A binder for this site on (3R)-hydroxymyristoyl-[ACP] dehydratase from Flavobacteriaceae has two kinds of chemistry to satisfy. An exposed strand edge presents backbone groups that need hydrogen-bond partners once water is displaced, while the adjoining helix and loops present nonpolar side chains interspersed with polar and charged ones. All structures and outcomes described here are computed predictions, and none comes from an assay.

The target sequence is MILHNFYRITQKSVTAQQRTTEIEINKDHEIYNGHFPGRPVTPGVVLMQLFKEEVERHFQKQLQLVRAENVKFMAVCNPSEDAKVILESEIEETGEFIKLKGLAKNGKGNVLKISSLYRILS

The starting design, a minibinder of 68 residues, is FEPADVKIDFDEKKGLVYIKVNDTRYITSIEELKSMTYEERYEKMKKKSDNFVVPLLFYFLGDLLGLN

Computed backbone of the complex, before any changes:
């Protein structure tokens, strides 16, 4: 897995169809070596994968992205400055599909908004 | 850093993946993605776009689609 040891969950809260997860990003992860050496910047694309993992954890199923819409990369995360990210997930199961509305935040504000649709695998 | 709008649509029946990053569209297939490593996906797209979101998106595309 490319994101092995990328982050750890430090806190989570689950209500009705909402999930809030606080993570701490590993600033020394190998993914930072090839793109911005010495300045680890978390690309918004990584957060898309983390939201998929949040939904997979919620249902304990493997998922396949079917559609991603309104993916907005609004800011960068520098884990050397602030390693904490809050992932807010609104999750709705609709037949064989799962809808996600995700918002990632850090101390400076909003980082990523996403609306995505997943299919359950296996 | 520039904000980016991304859309992805996977046509499972055709095995095709449609991607839009801002005003630019890309098409790839499940067969093509499975034939490539993470780094091959990245390097191919880095040559085709100056927007760093694009090569990184293709780097992770296999994971998003549950191929890896």

The binder meets the site mainly through its first strand and third helix. Residues of the dehydratase are marked as the target's throughout, and all others belong to the binder. Each mutant is made from the best design so far and compared with it, and its mutations are kept only if it ranks higher.

The first mutant combines Tyr38Arg and Phe60Tyr. Tyr38, in the second helix, rests on target Ile2, and Phe60, in the third, lies among target Ile2, Leu3, Ile31, Val45 and Val46. Predicted affinity decreases. Both new side chains keep the same neighbours, but Tyr42 loses its hydrogen bond to target His35. Placing a hydroxyl and a charge against aliphatic side chains is probably costly, although the two effects cannot be separated.

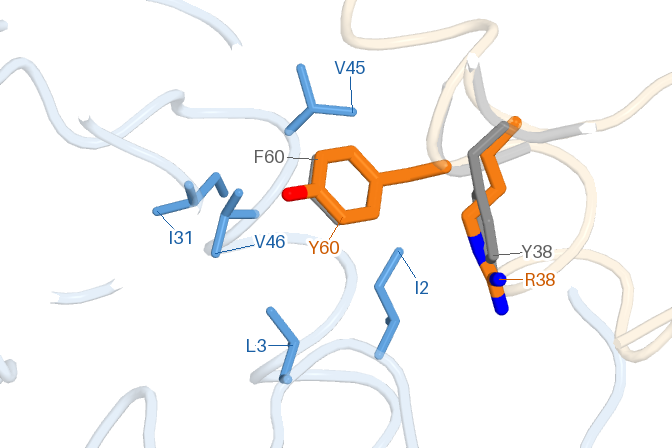
Phe60Tyr and Tyr38Arg, with old side chains in gray, new ones in orange, and target Ile2, Leu3, Ile31, Val45 and Val46 in blue. In every panel, a dashed line is a polar contact in that particular model; only those that persist from model to model count as bonds in the text.

Ala4Phe is paired with Glu12Gln. Ala4, in the first strand, touches target Phe73 and shares a backbone hydrogen bond with it, while the loop residue Glu12 forms a salt bridge with target Arg119. The predicted effect is neutral. Phe4 preserves both interactions, Gln12 hydrogen-bonds to the arginine, and Pro3 reaches target Met74, while the Tyr42 hydrogen bond is again lost. Small gains and losses may cancel.

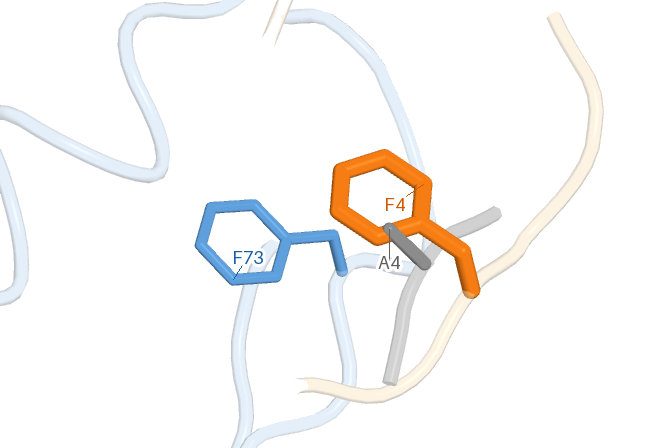
Ala4Phe beside target Phe73.

Leu57Arg replaces a leucine of the third helix that sits against target Val45. This mutant is strongly disfavored by the calculation. Arg57 finds no stable partner, and the surrounding contacts rearrange, with Tyr42 and Leu56 leaving target His35 and Met45 meeting it instead. A nonpolar surface cannot repay the cost of desolvating arginine, which likely explains why the disturbance spreads beyond one residue.

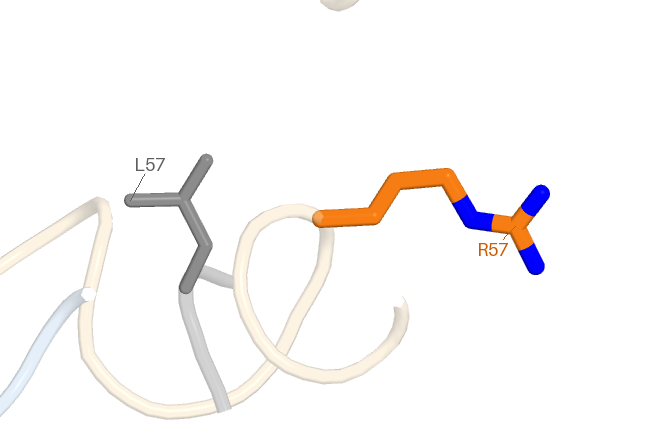
Leu57Arg, with the earlier binder superimposed on the mutant's pose.

Ala4Ile and Leu56Ala alter strand and helix together. Ala4 lies on target Phe73, and Leu56 on target His35 and Pro43. The mutant outperforms the starting design in silico and becomes the best design so far. Ile4 keeps the alanine's interactions, Ala56 contacts target Phe36, and Pro3 gains target Lys72, although Tyr42 loses its hydrogen bond. The β-branched isoleucine may suit the strand and cover the aromatic ring better, but neither mutation can be credited alone.

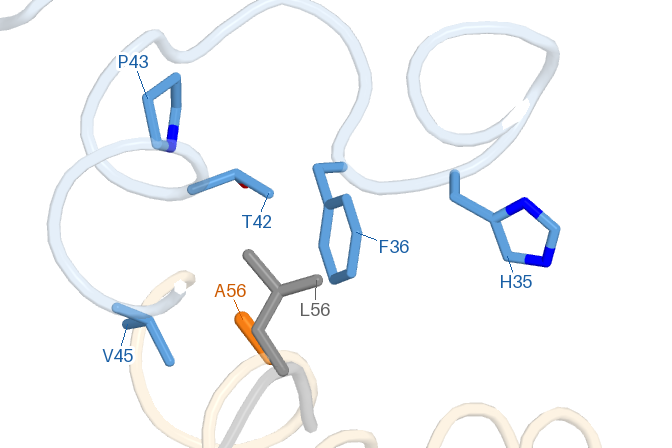
Leu56Ala among target His35, Phe36, Thr42, Pro43 and Val45.

Phe1Asn and Asp9Ile are made on this background. The terminal Phe1 covers target Met74, Ala75 and Val76, whereas Asp9, in the strand, only grazes target Val66. Predicted affinity is essentially unchanged. Asn1 makes no lasting contact, Ile9 stays at the margin by target Val66 and Arg67, and Lys7 meets target Glu69. The terminal ring may contribute little, unless the other changes compensate for its removal.

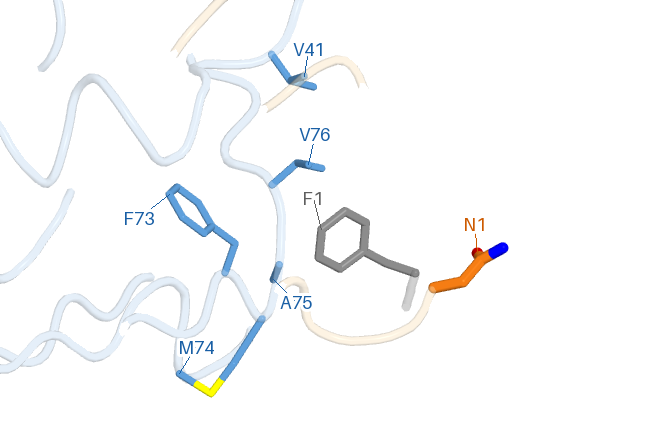
Phe1Asn near target Phe73, Met74, Ala75 and Val76.

Glu12Asp shortens the acid that pairs with target Arg119, and the accompanying Phe52Ile replaces a third-helix ring lying against target Arg39. The calculation shows no preference. Asp12 retains the salt bridge and Ile52 still leans on target Arg39, suggesting that neither contact demands an exact shape.

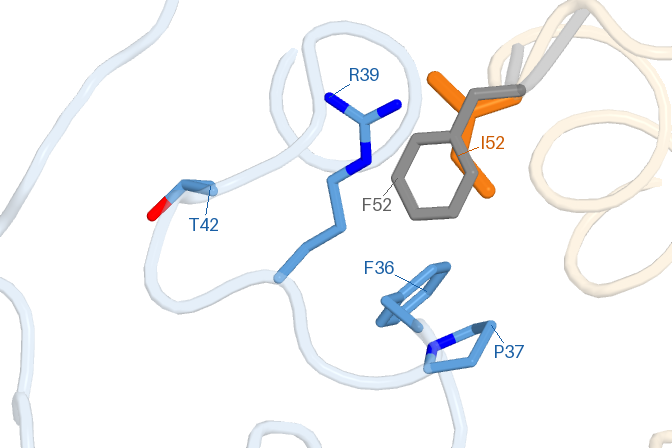
Phe52Ile with target Phe36, Pro37, Arg39 and Thr42.

Asp5Asn removes the charge from a strand residue that forms a salt bridge with target Lys72. The mutant performs about as well in silico as the best design so far. Asn5 only brushes target Val71 and Lys72. The salt bridge therefore seems to be worth little, as is common where water competes for both charges.

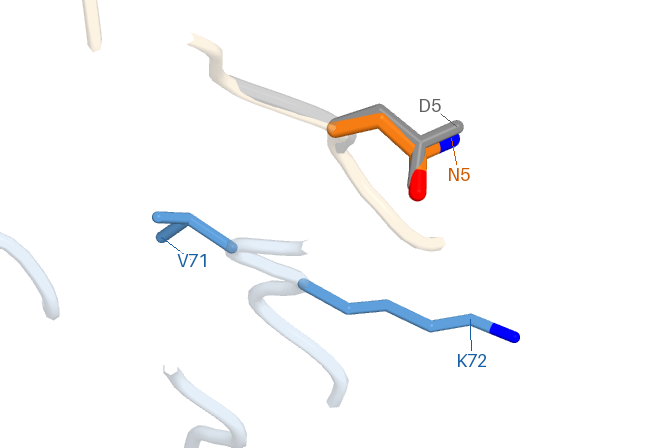
Asp5Asn opposite target Val71 and Lys72.

Asp5Thr changes the same partner of target Lys72, this time alongside Leu65Phe. The binder's Leu65, at the end of the third helix, touches target Leu65 and hydrogen-bonds through its backbone to target Gln64. Predicted affinity holds steady. Thr5 makes only glancing contacts, while Phe65 keeps the leucine's interactions and also packs against target Gln64. The salt bridge again appears dispensable, and the larger hydrophobe brings no evident benefit.

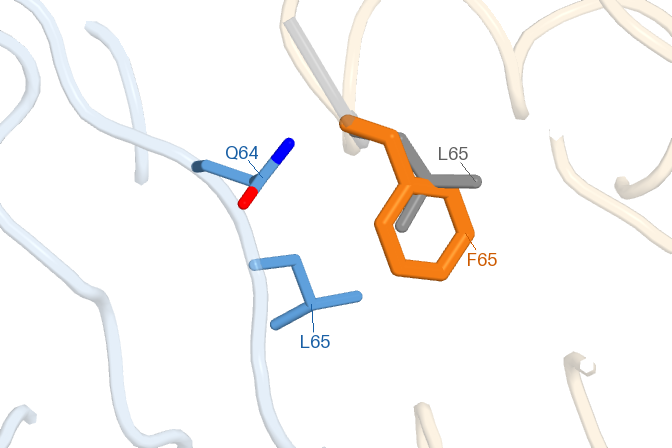
The binder's Leu65Phe beside target Gln64 and Leu65.

Val53Leu and Ala56Met enlarge two side chains of the third helix, which touch target Phe73 and Phe36, respectively. The pair is neither favored nor disfavored by the calculation. Leu53 stays on target Phe73, and Met56 extends to target Ile31, His35 and Pro43. A long side chain can evidently fit at position 56, which cautions against attributing the earlier gain simply to the small size of alanine.

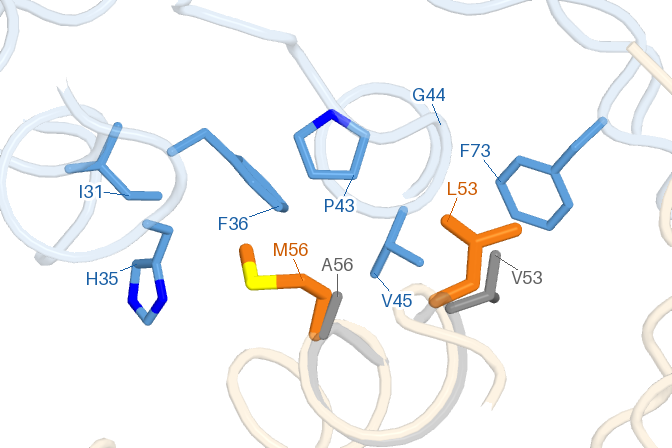
Ala56Met and Val53Leu with target Ile31, His35, Phe36, Pro43 and Phe73.

Asp9Pro alters the strand residue that lightly touches target Val66. The predicted effect is negative and large. Pro9 itself barely reaches target Arg67, but both its neighbours lose contacts. Ile8 leaves target Leu65, and Phe10 gives up its packing against target Gln64 and its backbone hydrogen bond to target Val66. Proline lacks an amide hydrogen and restricts the backbone, so it probably distorts the strand at a position where isoleucine is tolerated.

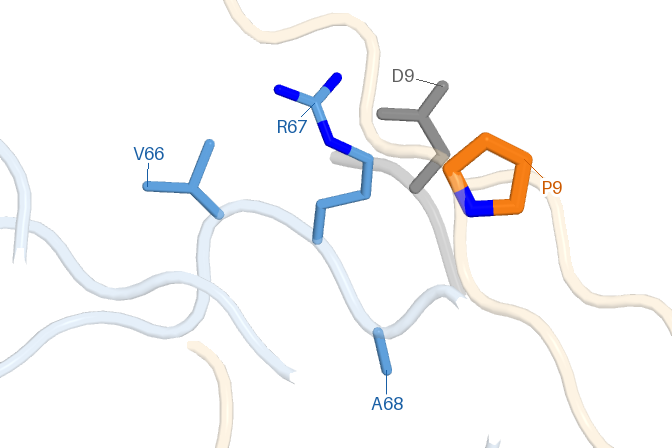
Asp9Pro alongside target Val66, Arg67 and Ala68.

Phe60Leu replaces a ring that, in the best design so far, contacts target Ile2, Leu3, Ile31, Phe36 and Val46. Predicted affinity increases, and the mutation is carried forward. Leu60 settles on a narrower patch, target Val45 and Val46. With no other mutation present, the gain belongs to this one. Leucine plausibly fits against the valines with less crowding, and it is also a good helix former.

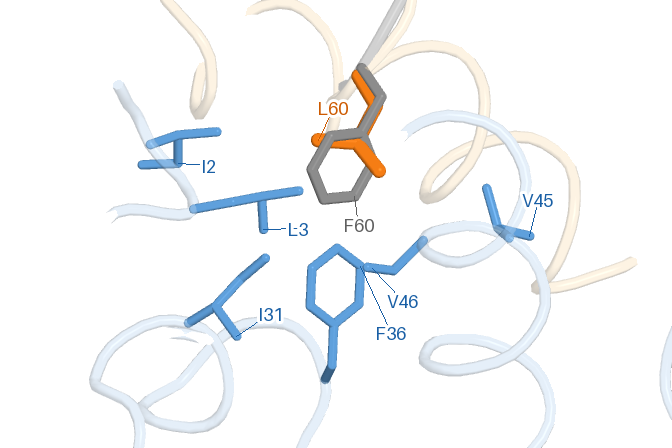
Phe60Leu among target Ile2, Leu3, Ile31, Phe36, Val45 and Val46.

Pro3Ile is combined with Asp63Met. Pro3, just before the strand, rests on target Lys72, and Asp63, in the third helix, hydrogen-bonds through its backbone to target Lys52. The mutant underperforms in silico. Both interactions survive, while Ile3 adds target Met74 and Met63 adds target Ile2, Leu3 and Gln49. These contacts do not explain the result, though the loss of proline's rigidity or of an acid near the lysine could contribute.

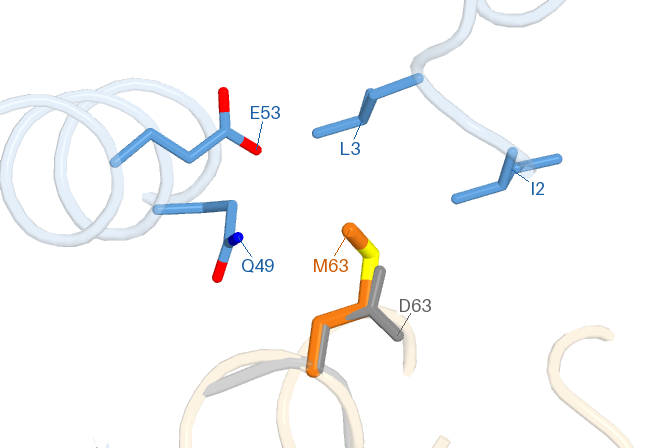
Asp63Met with target Ile2, Leu3, Gln49 and Glu53.

Phe10Val shrinks a strand residue that lies across target Gln64 and Val66 and pairs with the backbone of the latter. There is no appreciable change in predicted affinity. Val10 keeps both interactions with target Val66. Elsewhere, Asp9 gains a salt bridge to target Arg67, Glu12 replaces the binder's Leu65 as a hydrogen-bond partner of target Gln64, and Phe52 leaves target Arg39. Backbone pairing seems to matter more here than the ring.

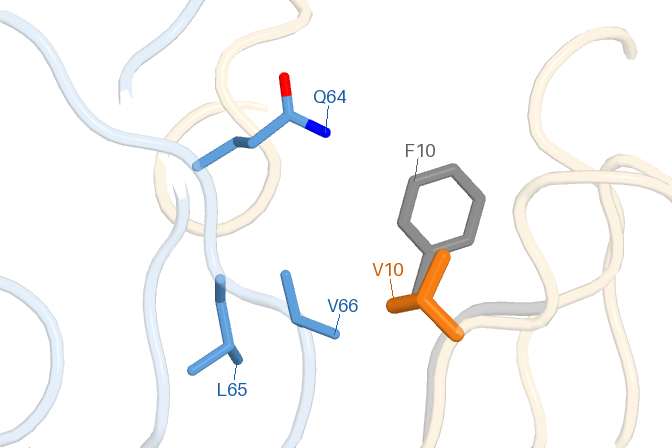
Phe10Val against target Gln64, Leu65 and Val66.

Ile4Phe and Leu65Gln change the strand residue on target Phe73 and the helix residue that contacts target Gln64 and Leu65. The calculation disfavors the combination. Phe4 keeps its hold on target Phe73, but Val53 loses contact with that ring, and Gln65 only skims the leucine's former partners. Since phenylalanine is tolerated in place of Ala4, lost hydrophobic packing at position 65 is a plausible cause, although giving up isoleucine may also carry a cost.

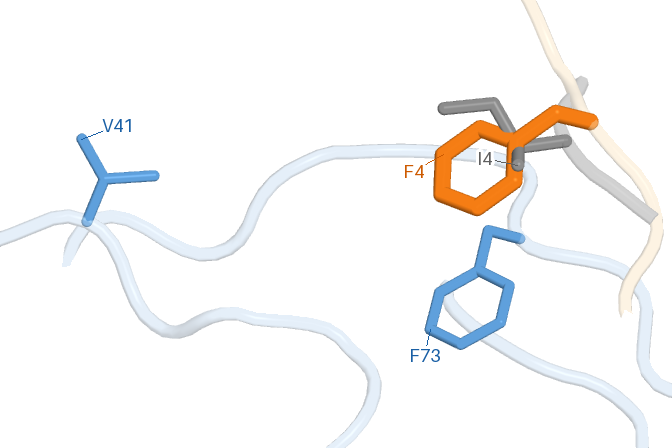
Ile4Phe near target Val41 and Phe73.

Glu2Asp shortens a loop residue that scarcely reaches target Phe73. The predicted effect is negligible. Asp2 remains equally peripheral, as might be expected for an exchange of acids at the rim. Farther away, Phe52 trades target Arg39 for target Val76 and Tyr42 loses a hydrogen bond to the backbone of target His35, with no apparent net consequence.

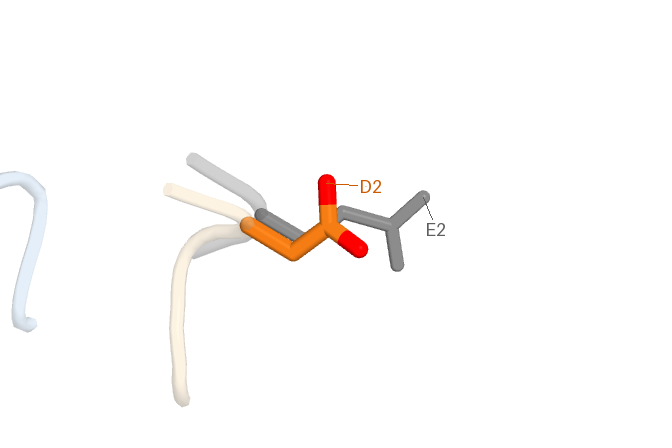
Glu2Asp in the binder, with no target residue near enough to be drawn.

Phe52Pro and Val53Glu alter adjacent residues early in the third helix. Phe52 lies against target Arg39 and Val41, and Val53 against target Phe73. The predicted effect is positive, and both mutations are kept. Pro52 has no persistent contact, whereas Glu53 packs against target Pro43 and Phe73 and hydrogen-bonds to the backbone of target Gly44. Glu39 and Ala56 part from target His35 and Phe36, respectively. Glutamate may supply packing through its methylenes and a polar anchor through its carboxylate, while proline often suits the first turn of a helix. Their separate contributions remain unresolved.

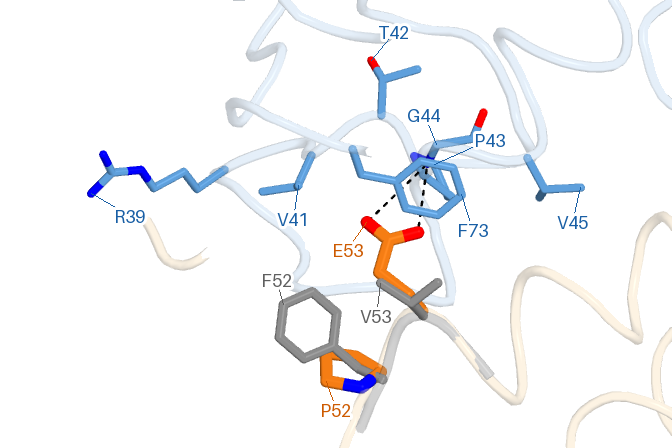
Val53Glu and Phe52Pro with target Arg39, Val41, Pro43, Gly44 and Phe73.

Asp9Ser is introduced with Leu60Val. Asp9 remains in marginal contact with target Val66, and Leu60 sits on target Val45 and Val46. Predicted affinity decreases. Ser9 stays peripheral, and Val60 touches target Ile2 and Val45 but no longer target Val46. Pro52 and Glu53 engage target Arg39, while Asp5 loses its salt bridge and Ile8 its packing on target Ala68. The shorter reach and poorer helix propensity of valine offer a likely explanation, but serine may share responsibility.

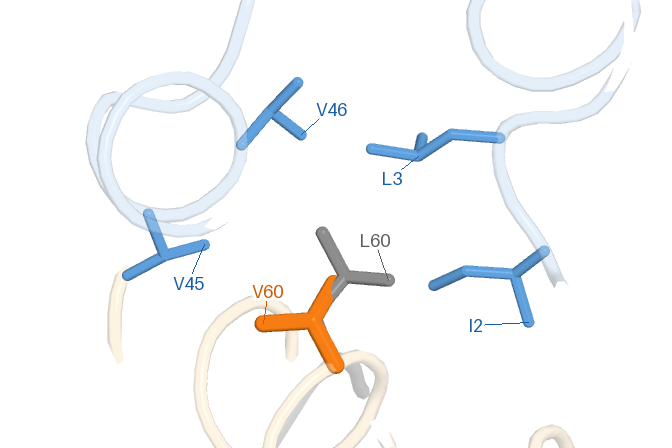
Leu60Val among target Ile2, Leu3, Val45 and Val46.

The best design overall carries Ala4Ile, Phe52Pro, Val53Glu, Leu56Ala and Phe60Leu. It far outperforms the starting design in silico, and its interface is predicted with confidence. Its sequence is FEPIDVKIDFDEKKGLVYIKVNDTRYITSIEELKSMTYEERYEKMKKKSDNPEVPALFYLLGDLLGLN

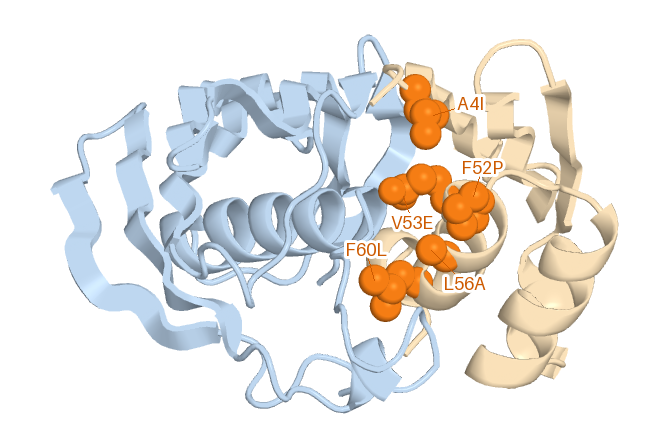
The whole final complex, with the target in pale blue, the binder in pale orange and the side chains that differ from the start as orange spheres.

The predictions favor a binder with a regular strand, in which positions 4, 6, 8 and 10 pair with the backbone of target Phe73, Val71, Ala68 and Val66. Nonpolar side chains accompany this pairing, with isoleucine at position 4 in the best design and either phenylalanine or valine at position 10. Proline at position 9 is strongly disfavored, whereas the salt bridges from positions 5 and 12 and the ring at position 1 appear replaceable.

On the third helix, the calculation favors leucine at positions 57 and 60, facing target Val45 and, from position 60, target Val46. Leu64, which is never varied, packs against target Met48, Gln49 and Leu65, and the binder's position 65 accepts leucine or phenylalanine. Glutamate at position 53, within reach of the backbone of target Gly44, is favored together with proline at position 52. The predictions argue strongly against arginine at position 57 and, less conclusively because the mutations are paired, against tyrosine or valine at position 60 and glutamine at position 65. Added bulk and added contacts do not reliably raise predicted affinity, which appears to depend more on intact backbone pairing and well-fitted aliphatic side chains.